Reviewing antibody substitutions against Streptomyces spore-associated protein A

A tyrosine near the end of the target chain is the landmark of this site. It sits on a strand of Spore-associated protein A from Streptomyces, in a surface that mixes aromatic and aliphatic side chains with lysines and aspartates. The binder is an antibody Fv. Every structure and every effect on binding described here comes from computed models of the complex and an assessment of their interfaces, and none is measured.

Target sequence, possibly one domain of the protein: MLTAASLALATPASAAGGIVPYNGACGSGYSVIDYKNISLFGGSDSATVYLTYNGRKNCAVTIQFRTDYKVDMKAAIRVSGGAWDIDSGDYYHYAGPVYTLTNSAGQCVDWYGGFHGIYDGEDNSHCG

Starting Fv: VH: EVQLVQSGAEVKKPGASVKVSCKASGYPFLMLDFHWVRQAPGQGLEWMGRIIMDKGKTNYAQKFQGRVTMTRDTSISTAYMELSRLRSDDTAVYYCARDFLQYWGQGTLVTVSS VL: QSVLTQPPSVSEAPRQRVTISCSGSSSISGLLGMHWYQQLPGKAPKLLIYYNGQKAAGVSDRFSGSKSGTSASLAISGLQSEDEADYYCAAQDIDSSTWVFGGGTKLTVL

Modelled complex:
């Protein structure tokens, strides 16, 4: 029934238009450390951008609630002040994964998701 | 603090080309999608096309396919629209706008006359 | 190649409510989001309502939007003289991924 890896997905079960569960796209060793939710259409649709970390680098992915049509989606991340890693396009499921291009342990990161041209995220975050 | 600042008005002769610029600030430029929309005097808004800044991929309205080229220069956070083989009915204000058209540039009047 | 149809003009008295309609052709398969823009004379369009009913930042609660299928409405309550403007609906055509505008509606406050 449950494994330790299943329990590491620390996102709540979503209602329609709520938080979309993390899908593991950042790969093994990455754990969710933050997220932002973008709700639309009176709460009936949404996307969630996740910030993850593996002890050395951060990764971001933006995952939409619906999977039955393509939508403008984006994921972006950098060590603050550094170069961006960005994935933008019309996707059915998710944008990303994108990764800090250098070691981000102990450094601030800037990270963002986009959904239908609406963005959410944070600059200068998770600096420890 | 999102700003889209466009290049100034232009006067062109039929058969020439025009290139309008749109400089963006306030978000990472590569995340943005840019649209170009024009409005002839006394007329409605007309969508011309979109460019995805990250990949430079474009999607043009069929009416402008073959005459319009949308590009960008990521080093100066600037999008461009070039319209070739101008004719008098291309006289319009040309706007840039981003993403789902929530922020607009101030517009650039292009006048095509002999 | 989708067409969004708006009435060319609407008018209503101050402090009253007006609605402006926007309909897609019955032959289109779908529209992604419906947005509404106000354009004052000589100005760039300003977003009022996005994705059917969400209000843009700083837009009065007097403005509201709704969509059913390929038809949408913008409602303005408590009409004021500064609401006189042109109003446009816009959407993305799902099939072609192109954007279309309605023809615009001139609002007069009498």
């Amino acid at each position: 029934m449950l494994t330790a890896a299943s329990l590491a997905l620390a996102t709540p079960a979503s209602a329609a238009g709520g938080i979309v569960p993390y899908n593991g796209a950042c790969g093994s060793g990455y754990s969710v450390i933050d997220y932002k939710n973008i709700s639309l259409f009176g709460g009936s649709d949404s996307a969630t951008v996740y910030l993850t970390y593996n002890g050395r680098k951060n990764c971001a992915v933006t995952i939409q609630f619906r999977t039955d049509y393509k939508v403008d989606m984006k994921a972006a991340i950098r060590v603050s002040g550094g170069a961006w890693d960005i994935d933008s396009g019309d996707y059915y499921h998710y944008a990303g994964p994108v990764y800090t291009l250098t070691n981000s342990a102990g450094q601030c990161v800037d990270w963002y998701g986009g959904f239908h041209g609406i963005y959410d995220g944070e600059d200068n975050s998770h600096c420890g | 603090e999102v700003q889209l600042v466009q290049s100034g008005a232009e006067v062109k002769k039929p058969g020439a080309s025009v290139k309008v610029s749109c400089k963006a600030s306030g978000y990472p430029f590569l995340m943005l999608d840019f649209h170009w929309v024009r409005q002839a005097p006394g007329q409605g808004l007309e969508w011309m096309g979109r460019i995805i800044m990250d990949k430079g991929k474009t999607n043009y309205a069929q009416k402008f396919q073959g005459r319009v080229t949308m590009t960008r220069d990521t080093s100066i956070s600037t999008a461009y629209m070039e319209l070739s083989r101008l004719r008098s009915d291309d006289t319009a204000v040309y706007y840039c706008a981003r993403d789902f058209l929530q922020y607009w540039g101030q517009g650039t009047l292009v006048t095509v006359s002999s | 190649q989708s067409v969004l149809t708006q009435p060319p003009s609407v008018s209503e008295a101050p402090r009253q409510r007006v609605t402006i309609s926007c309909s897609g052709s019955s032959s289109i398969s779908g529209l992604l989001g419906m947005h509404w823009y106000q354009q004052l004379p000589g100005k760039a369009p300003k977003l009022l309502i996005y994705y059917n009913g969400q209000k843009a930042a700083g837009v009065s609660d007097r403005f509201s939007g709704s969509k059913s299928g390929t038809s949408a409405s913008l409602a303005i309550s408590g009409l004021q003289s500064e609401d006189e403007a042109d109003y446009y609906c816009a959407a993305q055509d799902i099939d072609s991924s192109t954007w279309v505008f309605g023809g615009g509606t001139k609002l007069t406050v009498l």

Residues are numbered sequentially along each chain, with no antibody numbering scheme. Binder residues are marked heavy-chain or light-chain, and the rest belong to the target. The landmark is Tyr119, which in the starting model meets heavy-chain Tyr27, Met31 and Asp99. The heavy-chain loops also reach Lys74, Trp84, Ile86 and Asp90, while the light chain covers Leu40, Phe41, Tyr69, His116 and Ile118. Each candidate carries one substitution and is compared with the template, meaning the best design so far.

Heavy-chain R98M, in CDR-H3, is predicted to be severely damaging. The arginine only grazes Tyr119, yet with methionine the Fv has no reliable placement on the target. So slight a contact cannot explain the loss. An arginine at the base of this loop often supports its shape, and that may be its job here.

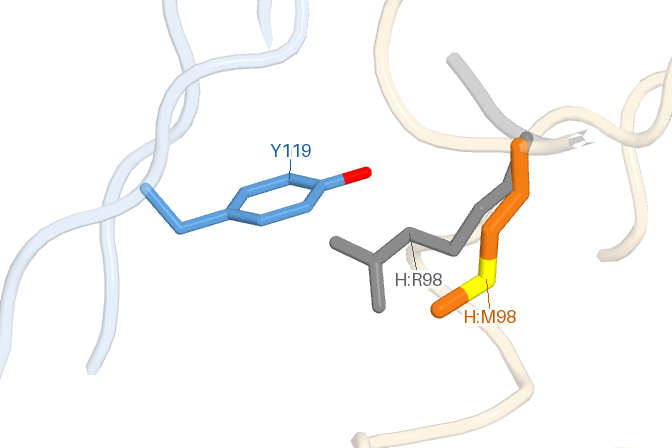
Heavy-chain R98M beside Tyr119, with the old side chain in gray, the new one in orange and target residues in blue. Here and below, any dashes link polar atoms that lie close in one sampled model; the description keeps to bonds found in a majority of the models.

Light-chain Y50M, in the framework just before CDR-L2, is also predicted to be severely damaging. The tyrosine lies against Ile118, and without it the model finds no convincing binding mode. Methionine is hydrophobic too, but a flexible chain is probably a poor replacement for a flat, rigid ring.

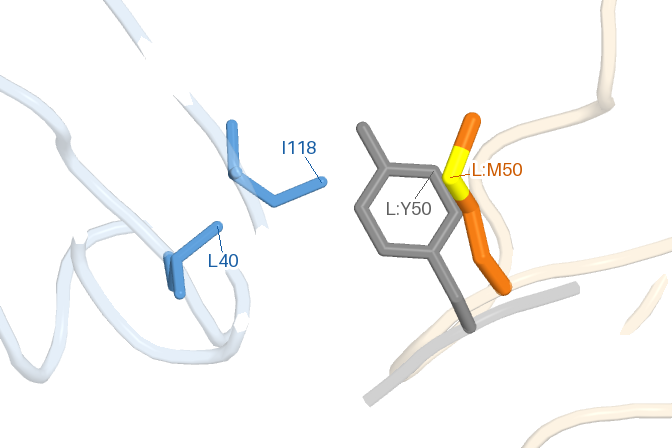
Light-chain Y50M with the target's Leu40 and Ile118.

For heavy-chain D99N, in CDR-H3, the prediction is heavy damage. The aspartate rests against Gly117 and Tyr119 and forms a hydrogen bond to that tyrosine, whereas the asparagine variant cannot be placed with confidence. The two side chains are nearly the same size, which suggests that the carboxylate itself matters.

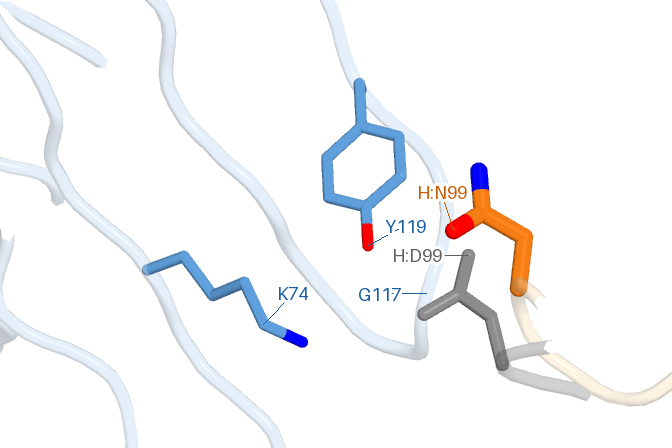
Heavy-chain D99N with the target's Lys74, Gly117 and Tyr119.

Heavy-chain D33Y, in CDR-H1, comes out as strongly damaging in the prediction. The aspartate makes a salt bridge with Lys74 while sitting close to the like charge of Asp72. Tyrosine removes both the attraction and the repulsion, and no dependable complex results. Its ring may simply be too bulky for this polar spot.

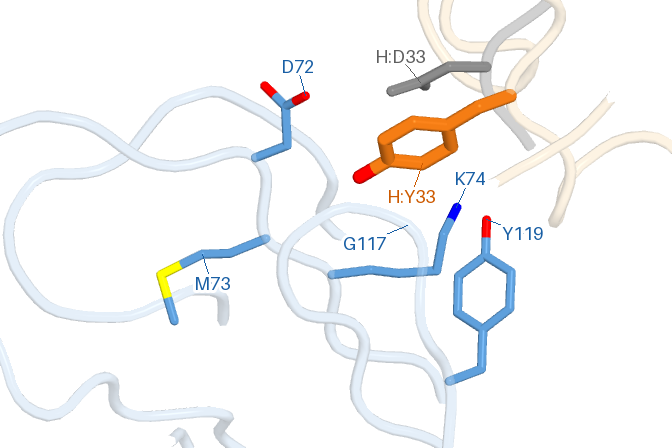
Heavy-chain D33Y among the target's Asp72, Met73, Lys74, Gly117 and Tyr119.

Next door, heavy-chain L32W is predicted to do severe damage. The leucine makes only glancing contact with Lys74 and Tyr119, and tryptophan leaves the arrangement of the complex uncertain. A light contact need not mean spare room, and the large indole plausibly crowds the interface or distorts CDR-H1.

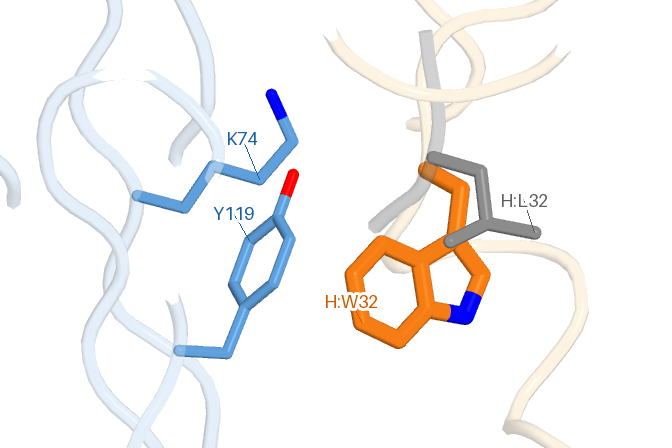
Heavy-chain L32W near the target's Lys74 and Tyr119.

Heavy-chain D99S is predicted to be very damaging. The aspartate's packing on Gly117 and Tyr119 and its hydrogen bond to the tyrosine give way to a complex with no trustworthy geometry. Serine is polar but shorter and, like asparagine, uncharged, so this again points to a need for the carboxylate.

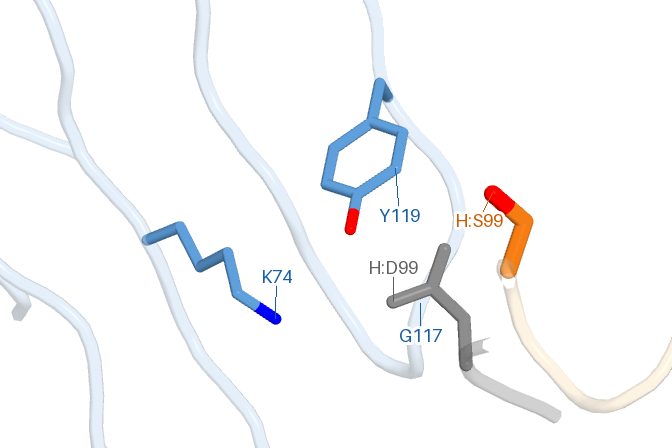
Heavy-chain D99S with the target's Lys74, Gly117 and Tyr119.

With heavy-chain F100L, in CDR-H3, the predicted effect is damaging, though less drastically so. Phenylalanine covers both Gly117 and Ile118, while leucine reaches only Ile118. Other packing slips too: heavy-chain Asp99 leaves Gly117, light-chain Tyr51 leaves Ile118 and light-chain Asn52 leaves Phe41. Heavy-chain Asp54 gains a hydrogen bond to the Ser88 backbone but comes close to the like charge of Asp87. Glycine exposes a flat patch of backbone, and an aromatic ring probably sits on it better than a branched chain does.

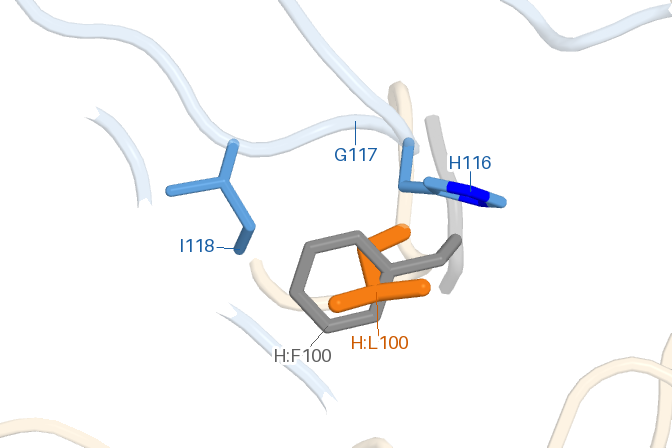
Heavy-chain F100L with the target's His116, Gly117 and Ile118.

Severe damage is predicted for heavy-chain L30H, in CDR-H1. The leucine packs against Ile86, and with histidine the Fv does not settle into a credible position. A polar ring is likely a poor match for the nonpolar patch formed by Ile86 and nearby Trp84. The starting design is still the template.

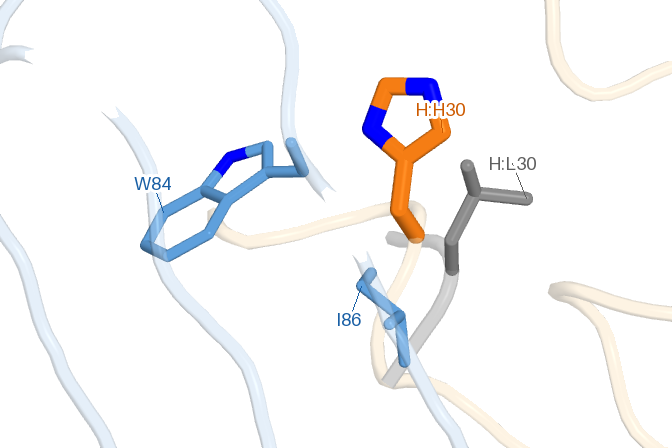
Heavy-chain L30H near the target's Trp84 and Ile86.

Heavy-chain M31L, in CDR-H1, is predicted to be advantageous and becomes the template. Methionine touches Ala76, Tyr112 and Tyr119, and its backbone forms hydrogen bonds to Lys74 and Tyr119. In this model leucine keeps only the packing on Tyr112 and the backbone bond to Tyr119. The contacts therefore do not explain the gain, although a less flexible hydrophobic side chain may seat the loop more consistently.

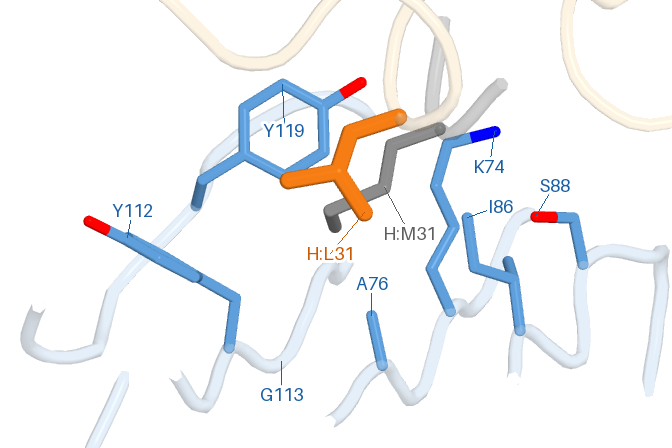
Heavy-chain M31L with target residues including Lys74, Ala76, Ile86, Tyr112 and Tyr119.

Heavy-chain D99N, made on this new template, is again predicted to be severely damaging. The aspartate's contacts with Gly117 and Tyr119, hydrogen bond included, are replaced by an unreliable placement. The change in CDR-H1 does not seem to relax the demand for an acid here.

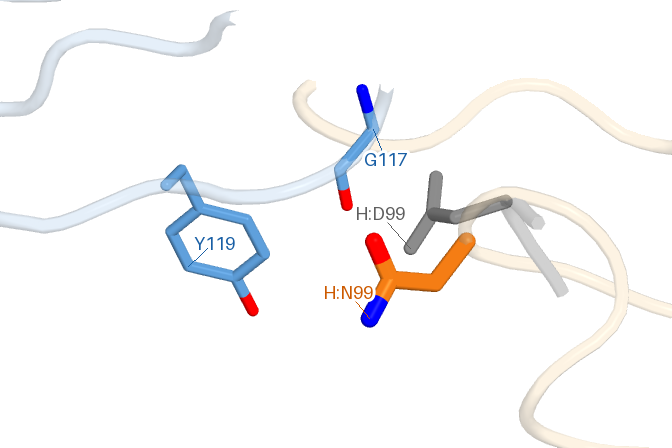
Heavy-chain D99N with the target's Gly117 and Tyr119.

The prediction for heavy-chain R98V is likewise one of severe damage, and the template stands. Arginine's faint contact with Tyr119 is all it offers the target directly, but the valine variant yields no convincing complex. A long and a short nonpolar replacement have now fared alike, which fits a structural role for the charged arginine.

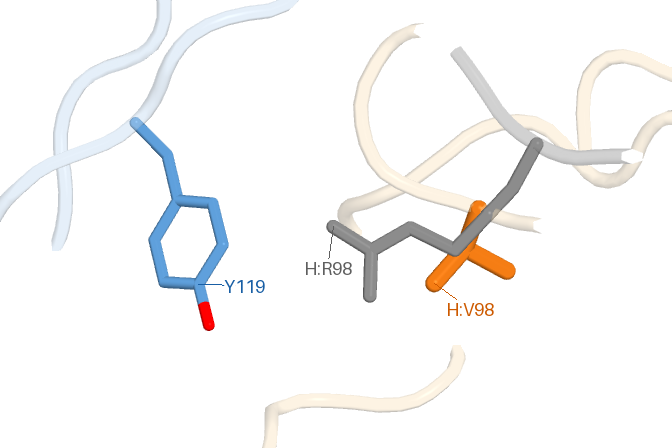
Heavy-chain R98V beside the target's Tyr119.

Light-chain I94K, in CDR-L3, is predicted to be advantageous, and the template now carries it together with heavy-chain M31L. The isoleucine packs on Tyr69, whereas the lysine holds no consistent contact with the target. No direct interaction accounts for the improvement. Lysine may be more comfortable at a partly exposed position, or its charge may suit the aspartates of this surface from a distance.

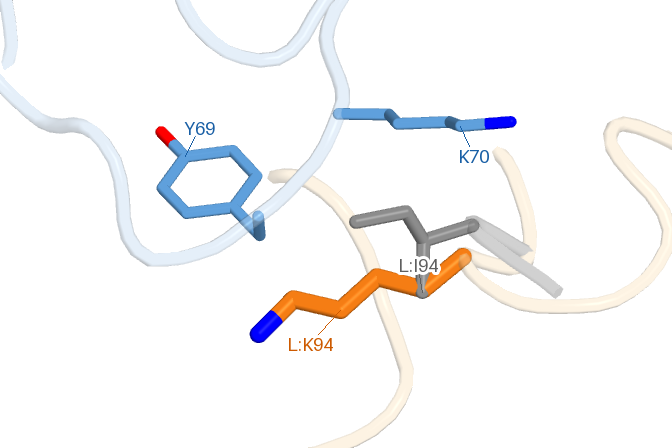
Light-chain I94K near the target's Tyr69 and Lys70.

On the doubly substituted template, heavy-chain D99N is once more predicted to be strongly damaging and is discarded. This time the complex can be inspected: both side chains pack on Tyr119, but only aspartate forms the hydrogen bond. A carboxylate is a stronger acceptor for a tyrosine hydroxyl than an amide is, which could account for the results with both asparagine and serine.

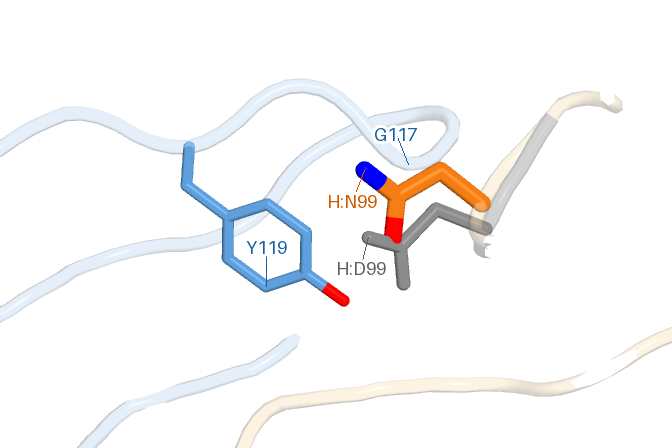
Heavy-chain D99N alongside the target's Gly117 and Tyr119.

Heavy-chain D33N is predicted to be advantageous and is kept. The aspartate pairs with Lys74 at the price of lying close to Asp72, while asparagine forms hydrogen bonds to both. An amide can donate to the acid and accept from the lysine, apparently relieving the repulsion without the bulk of tyrosine. The gain comes even though the salt bridge is lost and heavy-chain Asp99 now lies near the like charge of Asp72.

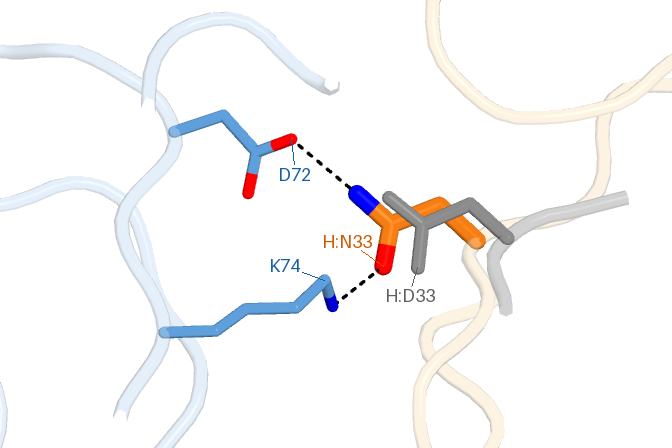
Heavy-chain D33N with the target's Asp72 and Lys74.

The best design overall combines heavy-chain M31L and D33N with light-chain I94K: VH: EVQLVQSGAEVKKPGASVKVSCKASGYPFLLLNFHWVRQAPGQGLEWMGRIIMDKGKTNYAQKFQGRVTMTRDTSISTAYMELSRLRSDDTAVYYCARDFLQYWGQGTLVTVSS VL: QSVLTQPPSVSEAPRQRVTISCSGSSSISGLLGMHWYQQLPGKAPKLLIYYNGQKAAGVSDRFSGSKSGTSASLAISGLQSEDEADYYCAAQDKDSSTWVFGGGTKLTVL

Its predicted binding is far better than that of the starting design, and its interface is modelled with confidence. In this model heavy-chain Leu31 packs on Ile86 and Tyr112, with backbone hydrogen bonds to both Lys74 and Tyr119. Light-chain Lys94 lies against Tyr69, and light-chain Ser97 forms a hydrogen bond to Asp90.

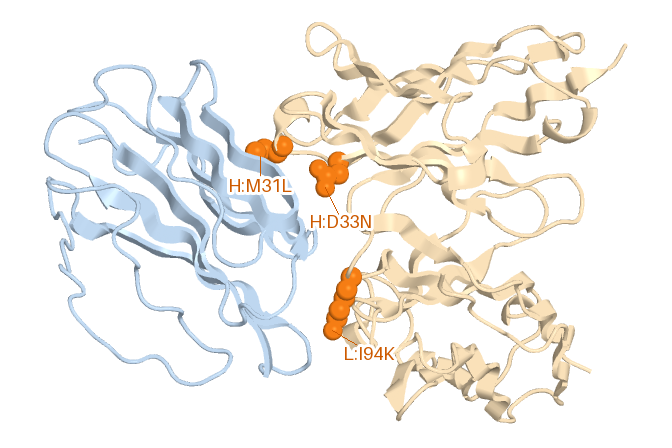
The whole final complex, with the target in pale blue, the binder in pale orange and the side chains that differ from the start as orange spheres.

The predictions favor a binder built around Tyr119 and the residues just before it. That means heavy-chain Asp99 to bond with the tyrosine, heavy-chain Phe100 to cover Gly117 and Ile118, and heavy-chain Arg98 retained, probably as loop support. In CDR-H1 they favor leucines at positions 30 to 32 and a small neutral amide at 33, facing the opposite charges of Asp72 and Lys74. In the light chain they favor tyrosine at 50 and lysine over isoleucine at 94. Light-chain Tyr51, against Leu40, Phe41, His116 and Ile118, and the salt bridge from heavy-chain Arg50 to Asp90 appear in both the starting and final models, though neither is tested by substitution. The changes to avoid are bulky or polar rings at heavy-chain 30, 32 and 33, aliphatic replacements for the aromatics at heavy-chain 100 and light-chain 50, and loss of the charge at heavy-chain 98 or 99.